# Nanobody variants against bacterial holo-[acyl-carrier-protein] synthase

The nanobody covered a surface of bacterial holo-[acyl-carrier-protein] synthase made of helices, their adjoining loops and a short stretch of strand, with nonpolar and charged side chains lying close together. All the structures and binding effects described here were computed, not measured in a laboratory.

Target sequence: MTRQVRGIGVDVVDLARFAETLERTPGIRERLFTGDERDLPLESLAGRFAAKEALVKALRGSHGLSWTDVEVVVDDRGAPSFRLFGPARDRCDQLGVTALHLSISHDTTVATAFVVAEEG

Starting nanobody: QWQLVESGGGLVQAGGSLRLSCTASGFTVGDAYMGWYRQTAGNEREWVAFIKFFDRTDYADSVKGRFTISRDNAKNTVYLQMNSLKPEDTAVYYCAATFGWALEDAEDMEYWGQGTPVTVSS

Structure prediction before any mutation:
Amino acid sequence: MTRQVRGIGVDVVDLARFAETLERTPGIRERLFTGDERDLPLESLAGRFAAKEALVKALRGSHGLSWTDVEVVVDDRGAPSFRLFGPARDRCDQLGVTALHLSISHDTTVATAFVVAEEG
Amino acid sequence: QWQLVESGGGLVQAGGSLRLSCTASGFTVGDAYMGWYRQTAGNEREWVAFIKFFDRTDYADSVKGRFTISRDNAKNTVYLQMNSLKPEDTAVYYCAATFGWALEDAEDMEYWGQGTPVTVSS
């Protein structure tokens, strides 16, 4: 049985517009981010939002998913990965996804994320 | 408590224009993925356009270049400007919203308006 790419996703977030929306829209931070995520600095939040958007694109579907069913975590070396709760874990299992790969990068003006979902 | 109310539909000749409006109550349109769908009798609702977080927009191929979705946060209203209308654009147009993700599937949308009919005559 050969491992194969099931899907990929990329998303790019303008940091200035992201900051404006967070400031203008009370409650959106709690809607988009888990408790462990929501107090992070702006650039970190933008990267996590981009990561979650990229994940949904890589899975090619969002059926029954909530933004807080997906959390981005960082290991001791700063490498990001996904922690999936309930419906998101169930969806990946249903799709036969055996691995998720995540990269996040940001600069002065943008944050970007790239996700690869594997099957097999 | 949460409502979406569409307006601006009507009868128009081919080549004409209409602007649809969707006013929300109970939530802020900037907080959600907002979209327009349309439906003809006996068919499933067809995705037309989205306006997402950060004013990112996307369009169905059949309307790209002719329709424009926009948002006025002060009026809590989303618009669909429909130009160069064709008879095949005849449908009931629905405004929809979700606080989750939406790609194109109508089942992703959580809240729906009642619809506004648009008829494009030849």

Residues were numbered sequentially along each chain, not by an antibody scheme. Each mutant was made from the best design so far, called the reference, and compared with it.

1. F54->W enlarged a CDR2 residue that lay against the target's F18, T21 and F49. With it in place, predicted binding was about the same as for the reference. The tryptophan kept those partners and added packing and a backbone hydrogen bond to target R17. The site apparently had room for a larger ring without rewarding it, and F54 stayed.

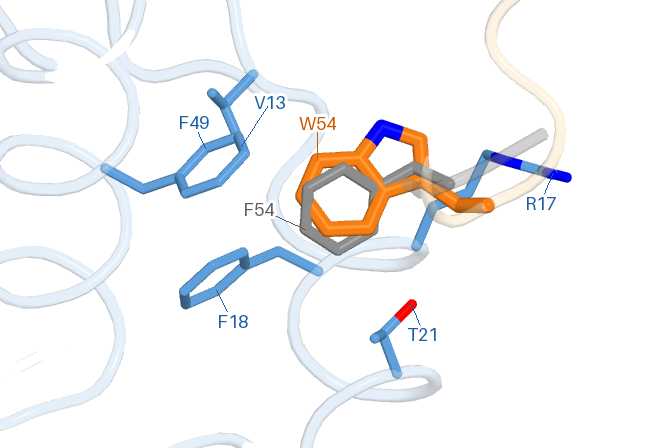
F54->W beside target R17, F18, T21 and F49, with the old side chain gray, the new one orange and target residues blue. Here and below, any dashes link polar atoms that lie close in one sampled model; the text counts only contacts that most of the models share.

2. Y33->K replaced a CDR1 tyrosine that hydrogen-bonded to target E53 and leaned on target W67. Set against the reference, the mutant was inferior in computed binding and was dropped. It could not be placed reliably on the target, so any explanation is tentative, but a positive charge may have been unwelcome near the target's K52 and K57.

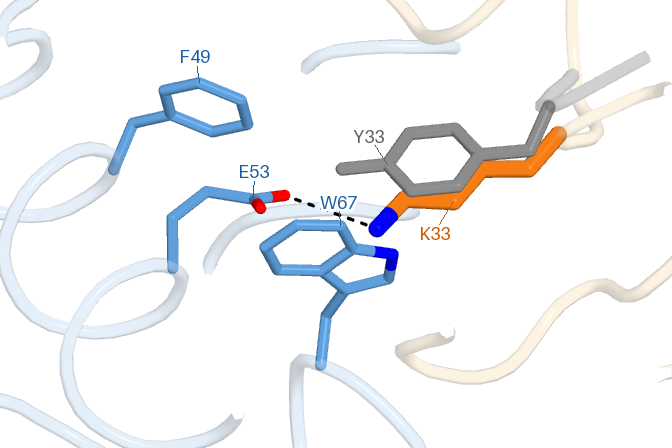
Y33->K with target F49, E53 and W67.

3. Y33->D put an acid in place of the same tyrosine, the partner of target E53 and W67. The result was no real shift in predicted binding, and the reference stood. The aspartate made no lasting contact, but the binder's K52 formed a salt bridge with target E53. The tyrosine thus seemed dispensable, perhaps because other residues could compensate.

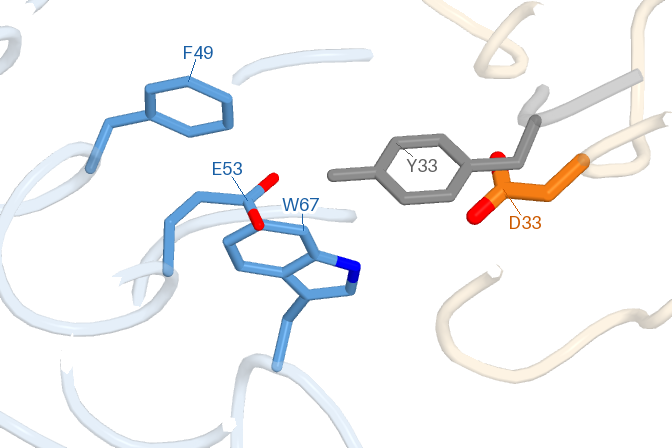
Y33->D with target F49, E53 and W67.

4. W101->E changed a CDR3 tryptophan that nestled among the target's K52, V56, S62, L65, S66 and W67, with a backbone hydrogen bond to S62. The mutant was expected to bind far less avidly than the reference and was discarded. No trustworthy bound arrangement emerged. A carboxylate would probably pay heavily for shedding water beside valine, leucine and tryptophan.

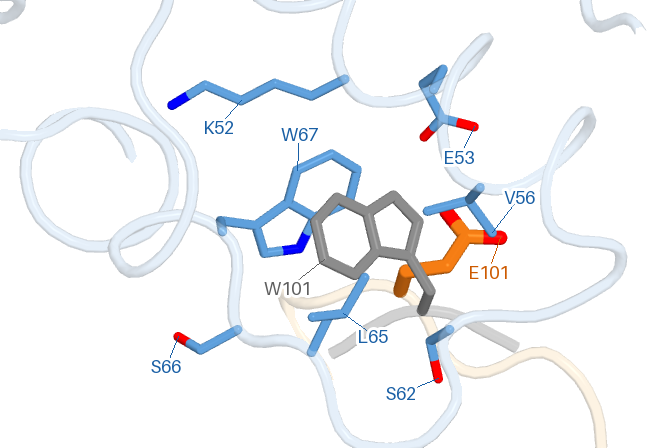
W101->E among target K52, V56, S62, L65 and W67.

5. F54->Y added a hydroxyl to the ring resting on target F18, T21 and F49. Introduced into the reference, it produced no net change in modelled binding and was not kept. The tyrosine gained a hydrogen bond to target E53 but lost touch with F18, which may have been an even trade.

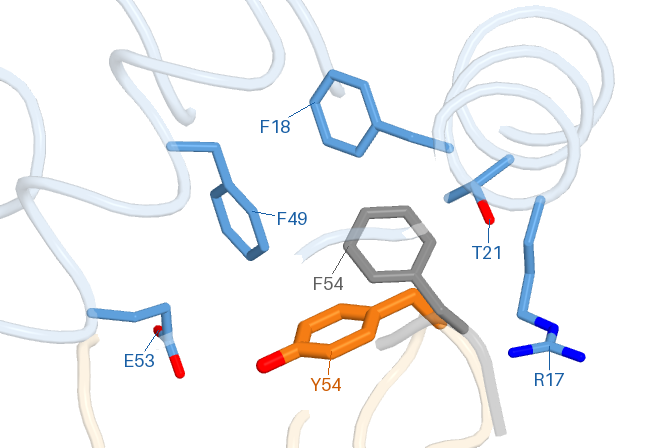
F54->Y with target R17, F18, T21, F49 and E53.

6. D31->L replaced a CDR1 aspartate that only grazed the target's T25, P26 and R31. With leucine in place, predicted binding was stronger, and this mutant became the reference. The leucine settled against target T25, G27 and I28, while the binder's R56 gained a hydrogen bond to the backbone of target V12 and no longer sat near the like-charged target K57. A medium-sized aliphatic group probably suited this junction of loop and helix better than a short acid.

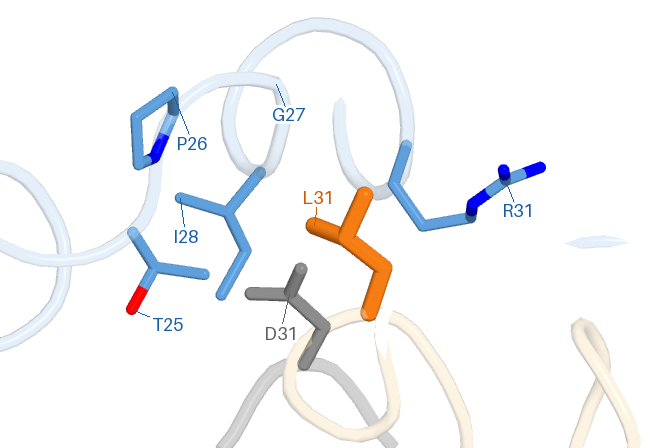
D31->L with target T25, P26, G27, I28 and R31.

7. E107->T altered a CDR3 glutamate that brushed target H63. In computed binding the mutant was indistinguishable from the reference, which was retained. Threonine made equally little contact with H63, suggesting that this side chain was peripheral.

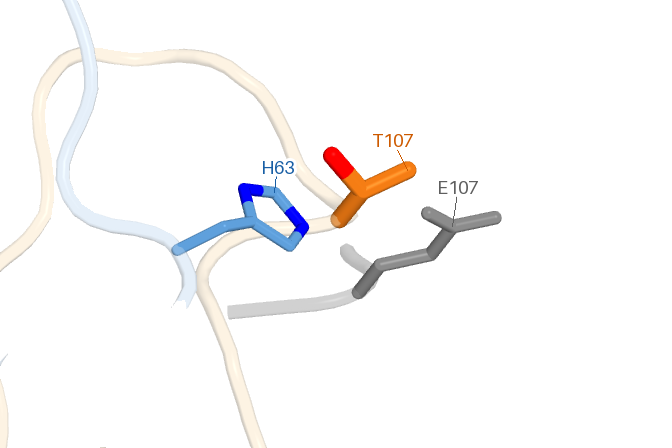
E107->T beside target H63.

8. F54->I and F99->E came together. F54 had lain against target R17, F18, T21 and F49, while F99, in CDR3, rested on target R31 and made a backbone hydrogen bond to target W67. Predicted binding improved, and both mutations passed into the new reference. I54 kept F18, T21 and F49 and made a backbone hydrogen bond to R17. E99 stayed against R31 and formed a salt bridge with it, and the binder's L31 gained a backbone hydrogen bond to the same arginine. Charge pairing plausibly helped, but neither mutation was tested alone.

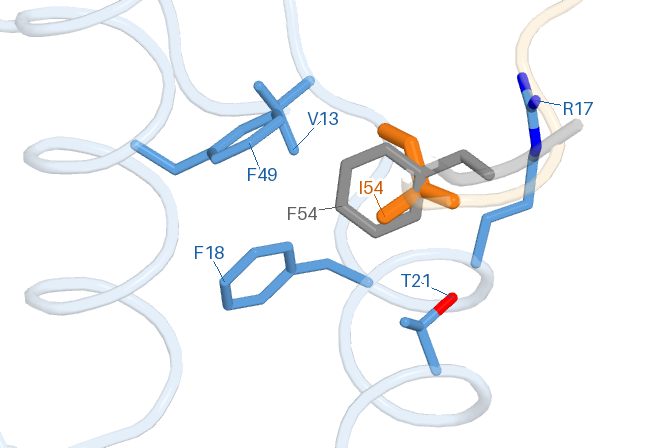
F54->I with target V13, R17, F18, T21 and F49.

9. R56->G and E99->D changed two charged residues. R56, in CDR2, had a salt bridge to target D11 and a hydrogen bond to the backbone of target V12, while E99 paired with target R31. What followed was a steep decline in predicted binding, and neither was kept. Glycine made no stable contact, and the shorter aspartate scarcely reached target R31 or W67. Losing the salt bridges was the likely cause, although the cost could not be divided between them.

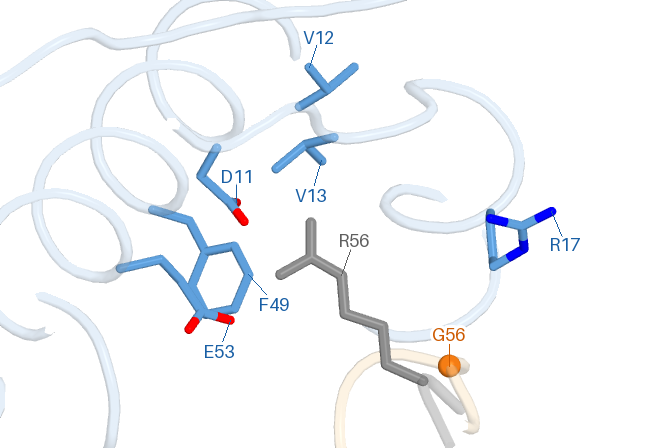
R56->G with target D11, V12, V13, R17 and E53.

10. G100->W put a large ring on a CDR3 glycine in marginal contact with target L65 and W67. The mutant was expected to bind less avidly than the reference, so glycine stayed. The tryptophan reached target S66, but the binder's L103 left target V56, and its E107 lost a backbone hydrogen bond to target H63. The bulk may have displaced the rest of the loop.

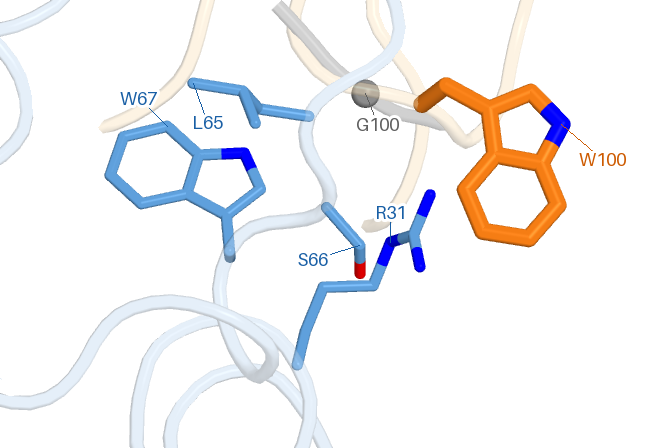
G100->W with target R31, L65, S66 and W67.

11. F53->V shrank a CDR2 residue seated among the target's I28, L32, F49 and W67. Introduced into the reference, it produced a large loss in modelled binding and was rejected. Valine reached only I28, and the binder's I54 lost its backbone hydrogen bond to target R17. The ring had apparently filled a hydrophobic pocket that valine was too short to span.

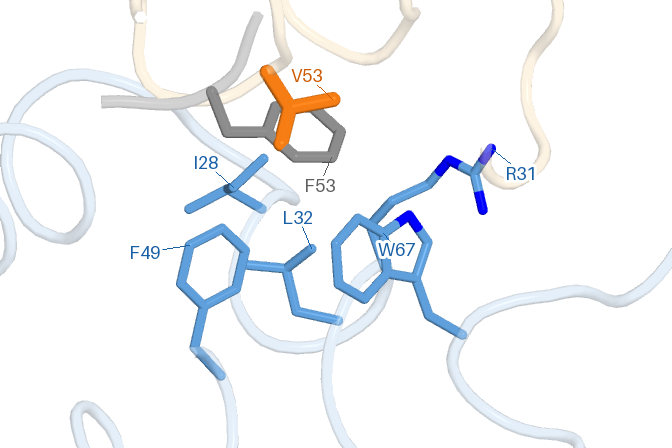
F53->V among target I28, L32, F49 and W67.

12. L31->Q was paired with W101->K. The leucine had touched target G27 and I28, with a backbone hydrogen bond to R31, and the tryptophan had occupied the patch around target V56, L65 and W67. With both mutations in place, predicted binding was far weaker, and the reference stood. The complex was too uncertain for contacts to be read. A charge at position 101 was again suspect, though the glutamine could also have contributed.

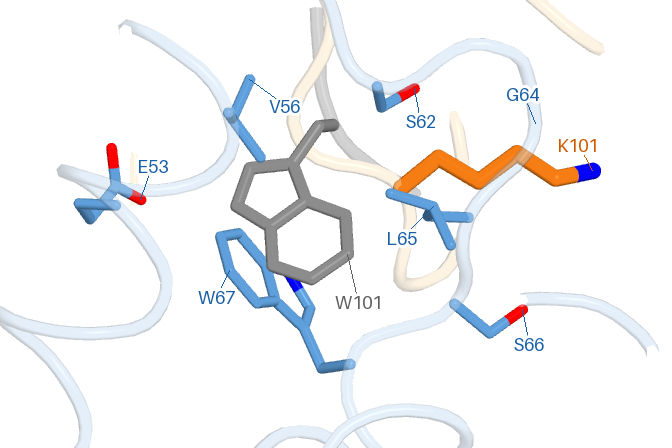
W101->K with target V56, S62, L65, S66 and W67.

13. G30->S added a small side chain where CDR1 skimmed target T25 and I28. Compared with the reference, the mutant was about equal in computed binding and was not carried forward. Serine only skimmed the same residues, so it probably had little to engage.

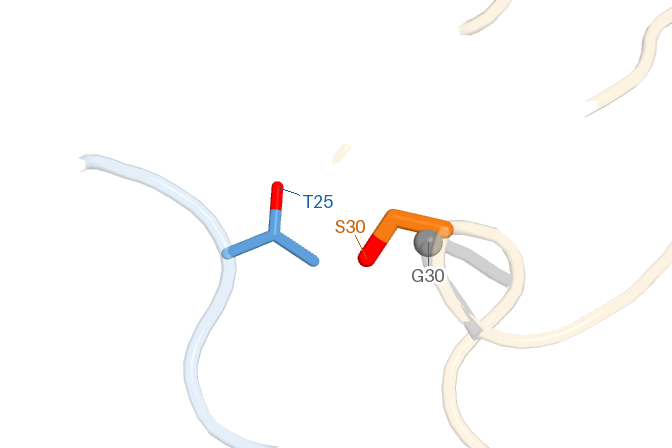
G30->S beside target T25.

14. L31->Y and D108->Y replaced the leucine on target G27 and I28 and a CDR3 aspartate lightly touching target S62 and H63. Predicted binding deteriorated sharply, and both were dropped. Y31 lay against target T25, P26 and R31 and hydrogen-bonded to the P26 backbone, giving up G27 and I28. Y108 rested on H63, to which the binder's E107 lost its backbone hydrogen bond. Either ring, or both, may have been too bulky.

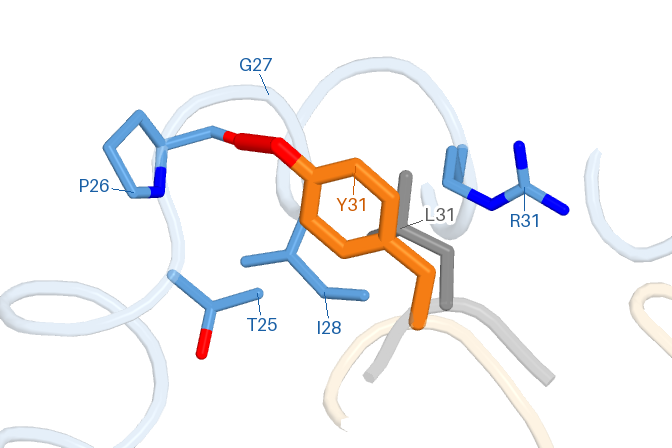
L31->Y with target T25, P26, G27, I28 and R31.

15. W101->M exchanged the tryptophan lying against target K52, V56, S62, L65, S66 and W67 for a slimmer, flexible side chain. This brought an improvement in predicted binding and a new reference. Methionine kept that packing except at S62, where the backbone hydrogen bond persisted. The binder's Y33 gained packing with target E53 and its L103 with target K57, while its E99 made a backbone hydrogen bond to target W67. A pliable nonpolar chain may have let its neighbours settle closer.

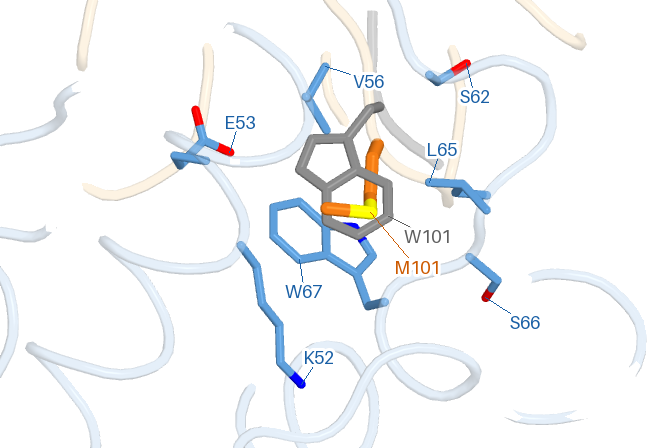
W101->M among target K52, V56, S62, L65, S66 and W67.

16. L31->F replaced the leucine that lay on target T25, G27 and I28 and made a backbone hydrogen bond to target R31. The mutant was expected to bind far less avidly than the reference, so leucine stayed. The ring also touched target P26 and R31, but the hydrogen bond disappeared, and the binder's E99 no longer packed against R31. Crowding around that arginine was possible, although the contacts did not fully explain so large a loss.

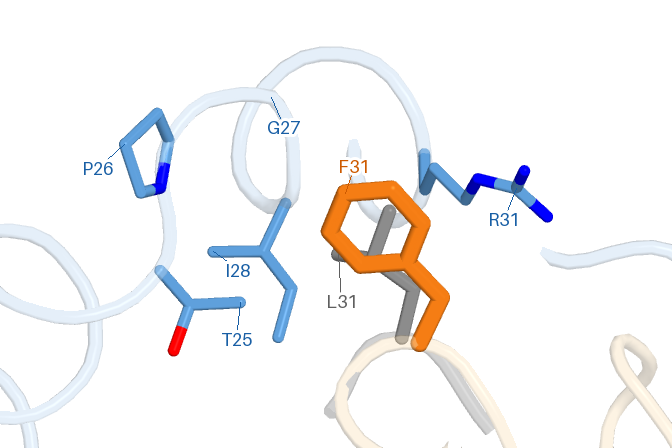
L31->F with target T25, P26, G27, I28 and R31.

The best design was mutant 15, carrying D31->L, F54->I, F99->E and W101->M. It was predicted to bind far better than the starting nanobody, and its interface was modelled with confidence.

Final sequence: QWQLVESGGGLVQAGGSLRLSCTASGFTVGLAYMGWYRQTAGNEREWVAFIKFIDRTDYADSVKGRFTISRDNAKNTVYLQMNSLKPEDTAVYYCAATEGMALEDAEDMEYWGQGTPVTVSS

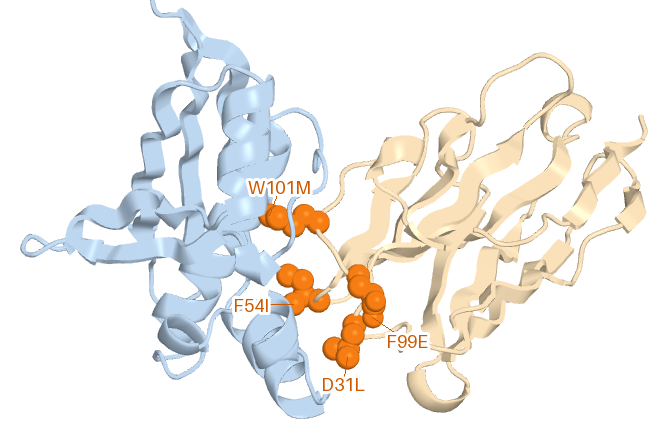
The whole final complex, with the target pale blue, the binder pale orange and side chains that differ from the start as orange spheres.

The predictions favored nonpolar side chains matched in size to each patch of the target. Binder position 53 did best with phenylalanine, spanning target I28, L32, F49 and W67. Position 101 suited a hydrophobic residue against target V56, L65 and W67, with methionine ahead of tryptophan, and position 31 suited leucine beside target G27 and I28. Around these, the favored design paired binder R56 with target D11 and E53, and binder E99 with target R31, although those positions were only changed in double mutants. Binder position 54 accepted several aromatic or aliphatic residues, and positions 30 and 107 tolerated the changes tried.

On the binder, the predictions argued against a charge at 101, lysine at 33, a small residue at 53, aromatic bulk at 31 or 100, and shortening 56 and 99 together.